Minibinder variants against a Nannocystis DUF3291 domain-containing protein

Target sequence: MPTRAIFSILSLLVACGSQDSDSTTTNAEEPSVAELAACDEHDLEVIPFMGPAFDDNGALLAPLPVPHIVATTAGWHTPENRDAVVSHNTPPMMDVFTHDGLLGASFAYSEACGSGRTVTLWRDEAARKKFVFGEVHSAAIRNGLKYTSGWETTHWTESTATEPPSWDAVKVRLATVRRE

Starting binder, 66 residues: QKISKKDPYFLALLGSLFSFLISVIPTKKSKEIKDRLVKIIRKLVRHVDKKDREKIEKEFEEVKNE

Backbone model:
């Protein structure tokens, strides 16, 4: 029974095509993503960037290649679903570090909002897609998405910056998917 | 210095480190302990050789006992 004692949430469903169009129009009992995202993450705990592009202290070993891909996801959960969300999101969080082409990842969590966030940096789109559509990530979506209250995700090609984005910049960019 | 990314030992160690870090985030444990765990994970995910993994395991055990 070694693993169930842990769990505060560093959980994200990274990039999912699963959908509930009714959640955007009619579900009066569940908050919209816009309502979930309005929560003030005043207690945000960040696990700073780690991965092949970063040294043991979190500094870049060299400027990031240009271009590179940035991907980010935010997910929200109720307190009742916390353990299920963590359980299903932990395998892809570990798996991402096994993928060729990952430059680094950073995670963030707010207990106050029940939110978890991921930023991943990829050498190219093919590497990102191999992770996102890989079996570990796909299984997490199939089995775990029903435990989330809402989520949003986006990715882009960074054509100029040689450093990772700030969490503020990531949140601003992610919010644009709600307007589109 | 190549470590297989599908090595079950690597995945088990990485999983244990993340599980422990997740468990201490909501506690009153000092920022120092959280920072040490992050640094240990950074070393592991940089694909170090078997000798370095053994040092990482020792560091993890030390942090767990604090």
């Amino acid at each position: 029974m070694p693993t169930r004692a842990i769990f505060s949430i560093l959980s994200l469903l990274v990039a999912c095509g699963s959908q509930d169009s009714d959640s955007t129009t009619t579900n009066a009992e569940e908050p919209s993503v816009a309502e979930l995202a309005a929560c003030d993450e005043h207690d945000l705990e960040v696990i700073p960037f780690m991965g092949p592009a970063f040294d043991d202290n979190g500094a870049l070993l060299a400027p990031l290649p240009v271009p590179h891909i940035v991907a980010t996801t935010a997910g929200w959960h109720t307190p009742e679903n916390r353990d299920a969300v963590v359980s299903h999101n932990t395998p892809p969080m570990m798996d991402v570090f096994t993928h060729d082409g990952l430059l680094g990842a950073s995670f963030a969590y707010s207990e106050a909002c029940g939110s978890g966030r991921t930023v991943t940096l990829w050498r190219d789109e093919a590497a990102r897609k191999k992770f996102v559509f890989g079996e570990v990530h796909s299984a997490a979506i199939r089995n775990g998405l029903k435990y989330t209250s809402g989520w949003e995700t986006t990715h882009w090609t960074e054509s100029t910056a040689t450093e990772p984005p700030s969490w503020d910049a990531v949140k601003v960019r992610l919010a644009t998917v709600r307007r589109e | 210095q190549k470590i297989s990314k599908k090595d079950p030992y690597f995945l088990a160690l990485l999983g244990s480190l993340f599980s422990f870090l997740i468990s201490v985030i909501p506690t009153k444990k000092s920022k120092e302990i959280k920072d040490r765990l992050v640094k240990i994970i950074r070393k592991l995910v940089r694909h170090v050789d078997k000798k370095d993994r053994e040092k990482i395991e020792k560091e993890f055990e030390e942090v767990k006992n604090e």

The site on this DUF3291 protein combines a helical surface (R82, V86, T90, M93, M94, F97, T98), strand residues (E45, V46, I47, Y109) and loops, chiefly the stretch from P48 to G58. In the starting binder, helix 1 lays L14 and F18 against the target's helical surface and L21 and I25 against its strands. Helix 2 follows the target loop, using V38, K39, I41, R42, K43 and R46. All structures here are models, and every effect on binding is a prediction drawn from them, with nothing measured.

Each mutant is built on the best design so far, the incumbent, and compared with it. Replacements always refer to the binder.

Mutant 1. K5->L + L21->Y is predicted to leave the stability of the complex about unchanged. In the binder's N-terminal loop, position 5 moves from target T98 to F97, while Y21 in helix 1 meets target I47 just as leucine did. The backbone of binder I22 gains a hydrogen bond to target R82, but binder K6 loses its salt bridge to target D95. Gains and losses may cancel, and the starting design remains the incumbent.

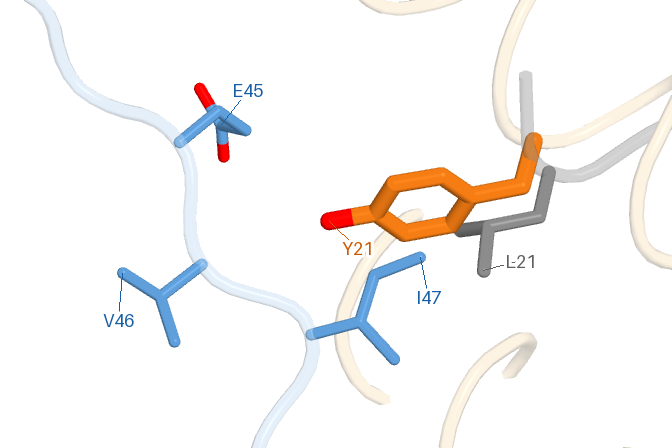
L21->Y beside target E45, V46 and I47, with the old side chain in gray, the new one in orange and target residues in blue. Here and below, any dashes link polar atoms that lie close in one sampled model; the discussion ignores those that don't recur across predictions.

Mutant 2. R42->F + K43->Y is predicted to destabilize the complex. In the incumbent, R42 of helix 2 lies against target M50, D56 and G58 and hydrogen-bonds to the backbone of F49, while binder K43 rests on target D56. The mutant cannot be placed reliably, so its contacts are unknown. Phenylalanine cannot donate that hydrogen bond, and removing positive charge beside an aspartate is plausibly costly. Neither replacement is kept.

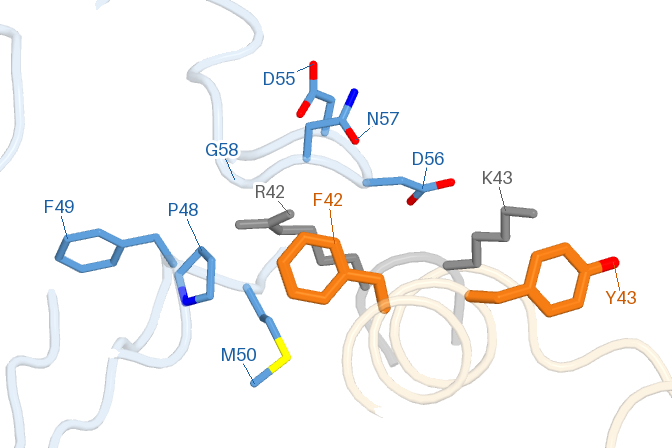
R42->F + K43->Y with target P48, F49, M50 and D55 through G58.

Mutant 3. For F20->H + R42->E, the prediction is a less stable complex. Binder F20, in helix 1, has no consistent contact with the target, which makes position 42 the likelier cause. Glutamate there would bring negative charge close to target D56 and could not donate to the F49 backbone. With no dependable binding geometry for the mutant, this is only an inference. The incumbent stays.

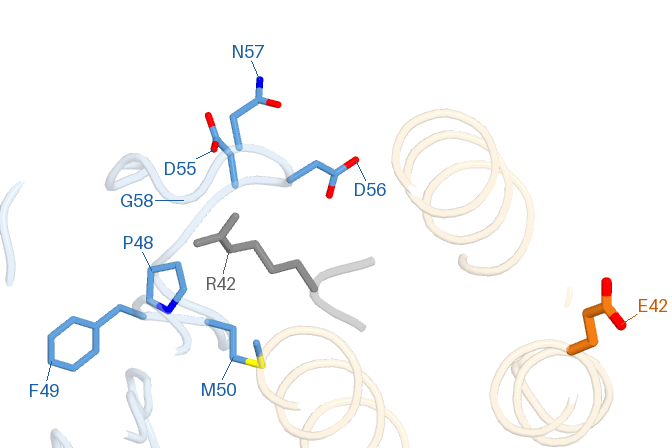
R42->E laid onto the earlier design's pose, near target F49, M50, D56 and G58.

Mutant 4. Q1->M + K34->F is predicted to stabilize the complex. The binder's first residue stays clear of the target in both forms. In helix 2, K34 gives up a salt bridge with target E45, and the new phenylalanine settles against target I47. Covering a hydrophobic strand residue may be worth more than an ion pair that competes with water, although the replacements are not tested separately. This mutant becomes the incumbent.

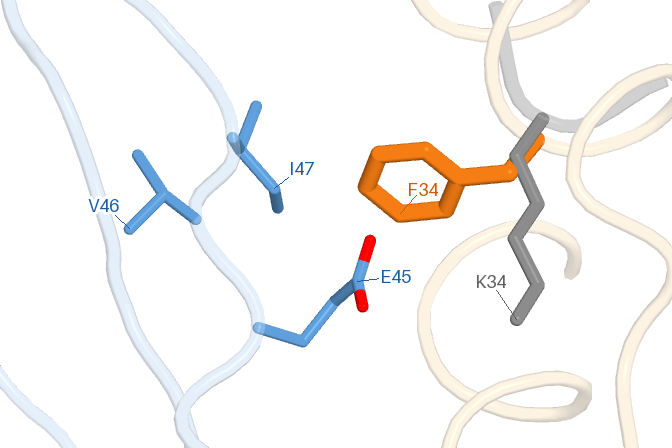
K34->F next to target E45, V46 and I47.

Mutant 5. A large predicted destabilization follows F34->D + V45->E. Both positions are hydrophobic contacts on helix 2, with F34 on target I47 and V45 on target F97. Carboxylates are expensive to bury against such side chains, and this target surface already carries acidic residues. No trustworthy arrangement of the complex emerges, and the damage cannot be divided between the two replacements. Both are dropped.

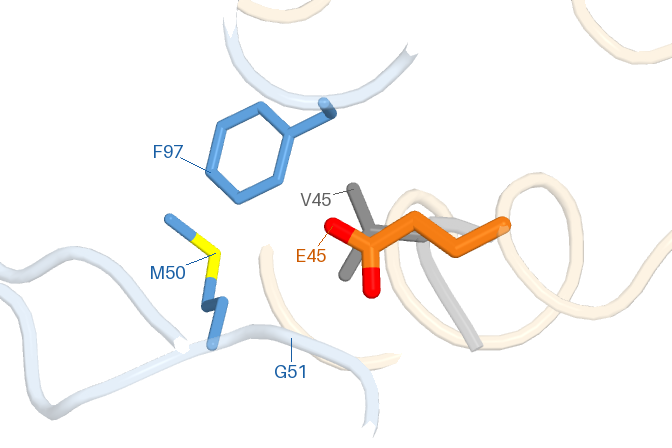
V45->E with target M50, G51 and F97.

Mutant 6. The complex is predicted to be destabilized by F18->W + R42->N. Binder F18 sits on target M93 and F97, where tryptophan may be too bulky. Asparagine is probably too short to reproduce the reach of R42, which in the incumbent hydrogen-bonds to the backbone of target F49 and N57. The mutant's placement is uncertain, leaving either explanation open. The incumbent is retained.

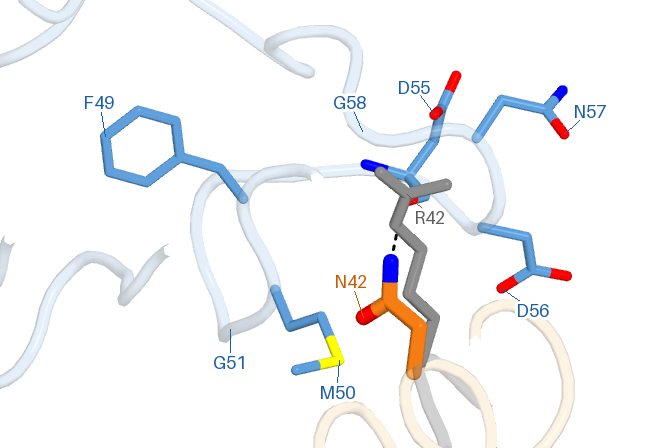
R42->N among target F49, M50, G51 and D55 through G58.

Mutant 7. F10->H + I25->M + K43->F + R46->M is predicted to destabilize the complex. In helix 1, H10 loses a faint contact with target T98, while M25 keeps target Y109 and adds E45. In helix 2, F43 no longer reaches target D56. M46 touches only target G51, whereas arginine lay along P52 and D55, hydrogen-bonded to the F54 backbone and formed a salt bridge with D56. Binder F34 also slips off target I47. Despite some new contacts elsewhere, the weaker modeled hold on the acidic loop is a likely cause, and the mutant is set aside.

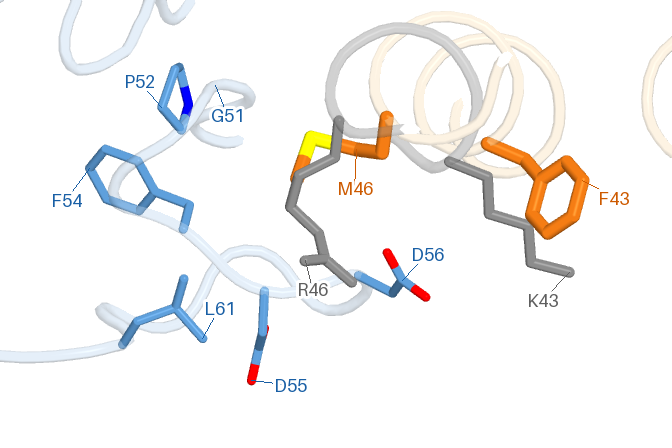
R46->M + K43->F facing target G51, P52, F54, D55, D56 and L61.

Mutant 8. P26->L + R53->I is predicted to stabilize the complex by a large margin. Binder P26, in helix 1, has no lasting target contact, but leucine there reaches target R82 and Y109. Other helix 1 residues engage further, with F18 adding target M94, I22 adding T90 and I25 adding I47. Leucine offers more hydrophobic surface and restores the backbone NH that proline lacks, so it may help the whole helix seat. Position 53, in helix 3, stays away from the target, though an indirect contribution is possible. Both replacements enter the incumbent.

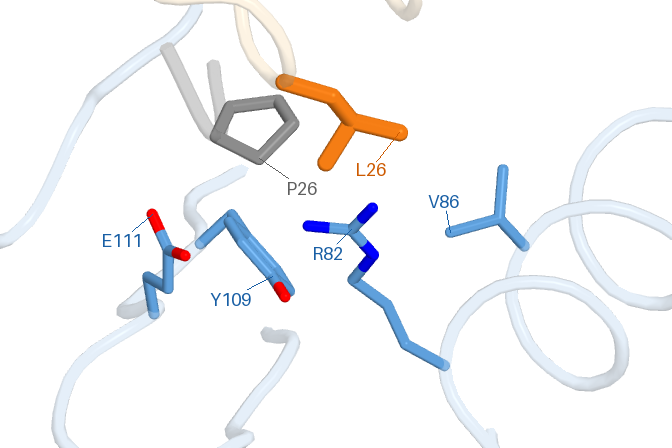
P26->L with target R82, V86, Y109 and E111.

Mutant 9. With M1->E + G15->W + K29->E + K55->E, predicted stability falls. Binder G15 in helix 1 only grazes target M94, whereas tryptophan spreads over T90, P91 and M94. None of the new glutamates contacts the target. The added contact does not account for the result. The large ring may crowd the interface, or the extra negative charge may be unfavorable near an acidic target. Nothing is carried forward.

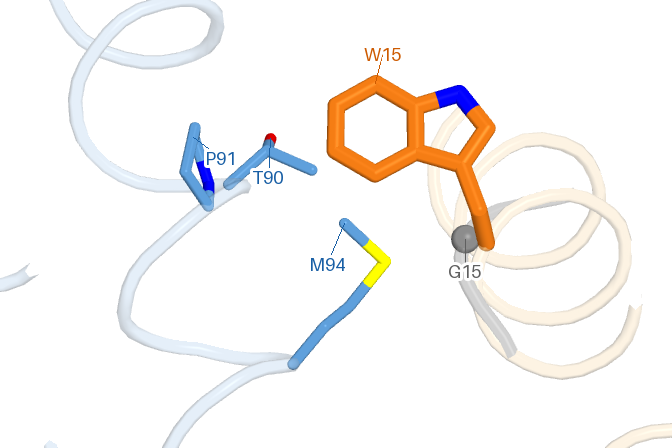
G15->W against target T90, P91 and M94.

Mutant 10. F18->L + K50->V has essentially no predicted effect on stability. Leucine preserves the contacts of binder position 18 with target M93 and M94 but falls short of F97. Position 50, in a binder loop, is outside the interface before and after. An aromatic ring therefore seems dispensable at 18 when a sizable aliphatic side chain takes its place. The incumbent is unchanged.

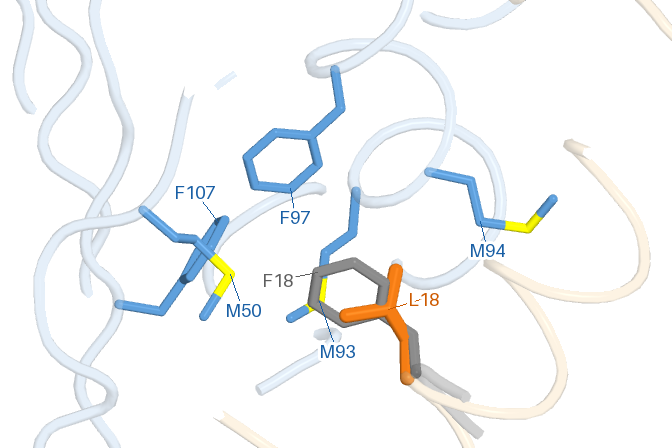
F18->L near target M50, M93, M94, F97 and F107.

Mutant 11. Y9->R + F18->L + F20->Y + K50->V is predicted to stabilize the complex. L18 again rests on target M93 and M94. Binder L14 now picks up target F97, while binder I22 loses target T90. Comparison with mutant 10 points to Y9->R, F20->Y or both, yet neither helix 1 position makes a persistent target contact, so direct contacts do not explain the gain. More polar side chains may suit these positions or subtly adjust the helix. This mutant takes over as the incumbent with all four replacements.

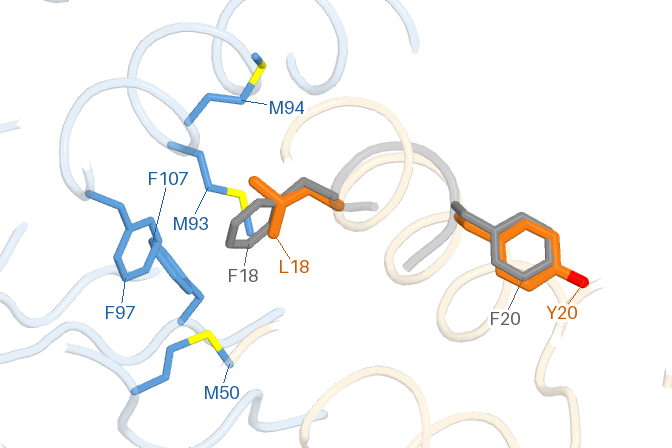
F18->L + F20->Y, shown with target M50, M93, M94, F97 and F107.

Mutant 12. Predicted stability holds about level with I40->L + K55->E. Binder positions 40 in helix 2 and 55 in helix 3 lie away from the target in both designs. Binder V45 loses its contact with target M50, at no evident cost. The result suggests that K55->E by itself is unlikely to explain mutant 9. The incumbent stands.

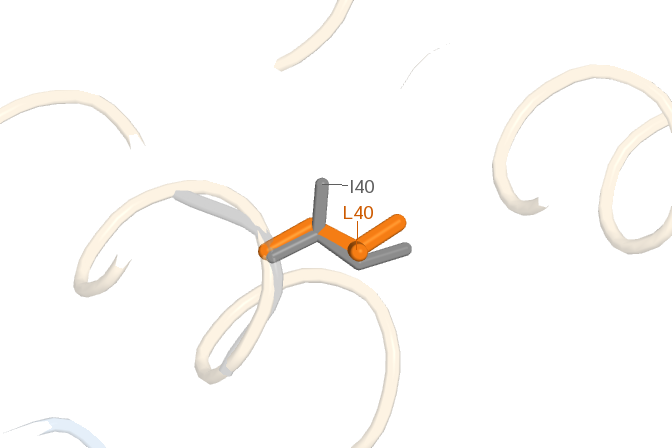
I40->L, with no target residue close enough to be drawn.

Mutant 13. K5->R + L18->A is predicted to destabilize the complex. Binder R5 keeps target T98 and adds a hydrogen bond to the F97 backbone, and binder R46 gains target L61. Alanine at 18, however, only brushes target M93 and loses M94. A methyl group probably leaves a gap over the methionines that the new contacts cannot make up for. The mutant is not adopted.

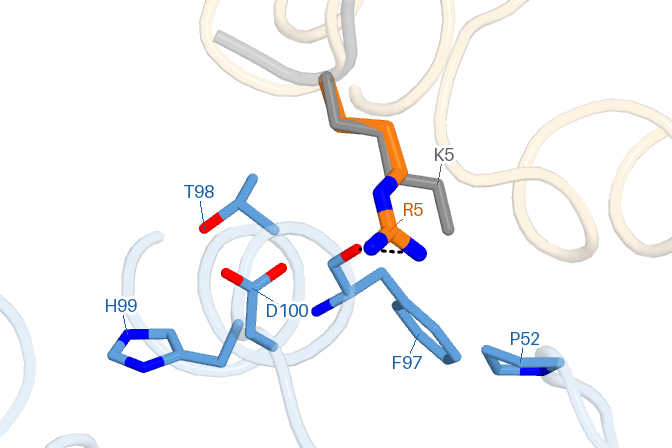
K5->R beside target P52, F97, T98, H99 and D100.

Mutant 14. L18->V + L21->M + F34->Y + R46->M brings a large predicted destabilization. The incumbent uses all four positions, with L18 on target M93 and M94, L21 on I47, F34 on I47 and P48, and R46 paired with D56. The modeling finds no convincing placement for the mutant. Valine shortens the reach at 18, and methionine at 46 removes the charge, as in mutant 7, but no single replacement can be blamed. The incumbent is kept.

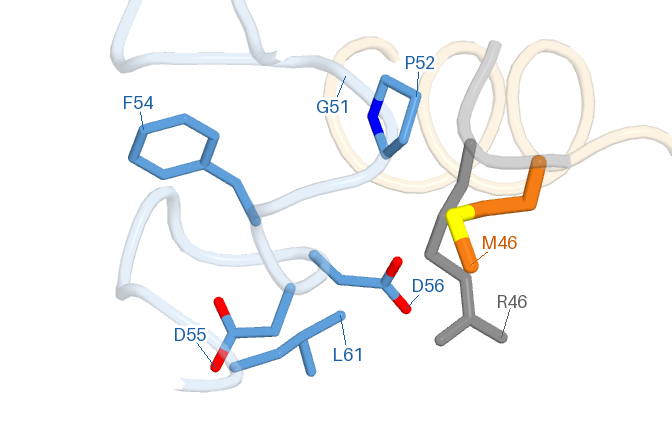
R46->M with target G51, P52, F54, D55, D56 and L61.

Mutant 15. F34->N + R42->K is predicted to destabilize the complex severely, and its binding geometry is unresolved. Asparagine removes the ring that covers target I47 and P48. Lysine retains the charge at binder position 42 but lacks the flat guanidinium group, with its multiple donors, that suits the target loop around F49. Because the two change together, whether lysine alone would serve is unknown. Both are discarded.

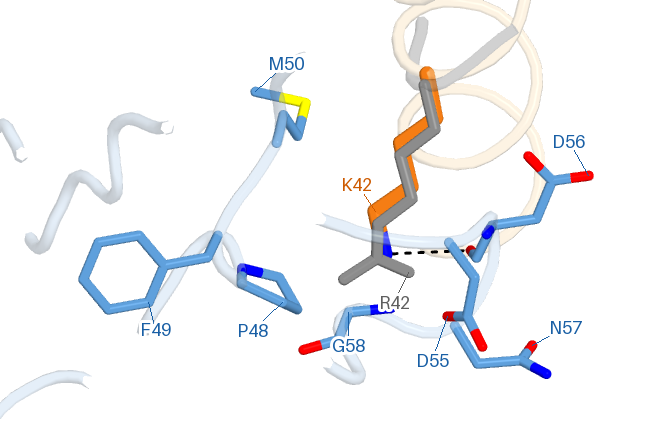
R42->K near target P48, F49, M50 and D55 through G58.

The best design overall is mutant 11, which carries Q1->M + Y9->R + F18->L + F20->Y + P26->L + K34->F + K50->V + R53->I. Its complex is predicted to be far more stable than the starting one, and its interface is modeled with confidence.

Final binder: MKISKKDPRFLALLGSLLSYLISVILTKKSKEIFDRLVKIIRKLVRHVDVKDIEKIEKEFEEVKNE

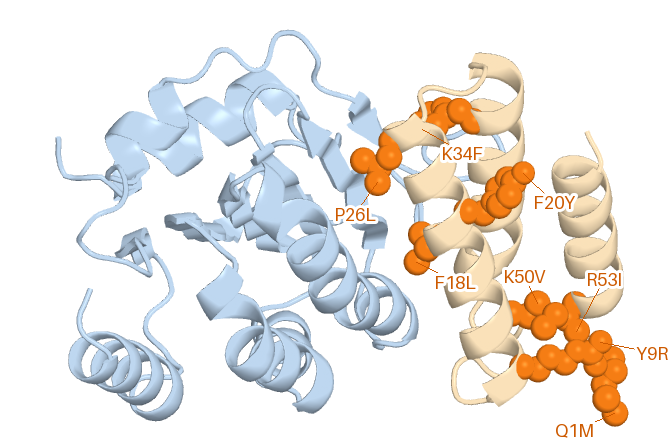
The whole final complex, with the target in pale blue, the binder in pale orange and side chains that differ from the start as orange spheres.

The predictions favor a binder that covers this target's hydrophobic surface and meets its acidic loop with basic side chains. On helix 1, that means L14 and leucine or phenylalanine at 18 over target M93, M94 and F97, with I22 on target V86 and M93, L21 and I25 on target I47, and leucine at 26 reaching target Y109. On helix 2, they favor phenylalanine at 34 over target I47 and P48, supported by V38, I41 and V45 along target P48, M50 and F97. Arginine is favored at 42 for the target F49 backbone and at 46 for the salt bridge to target D56, flanked by binder K39 and K43.

The predictions argue against replacing either arginine, shrinking position 18 below leucine, or putting short polar or acidic side chains at 34 and 45. Extra bulk at 15 brings contacts without a demonstrated benefit. Since every mutant combines replacements, these preferences for individual positions remain inferences.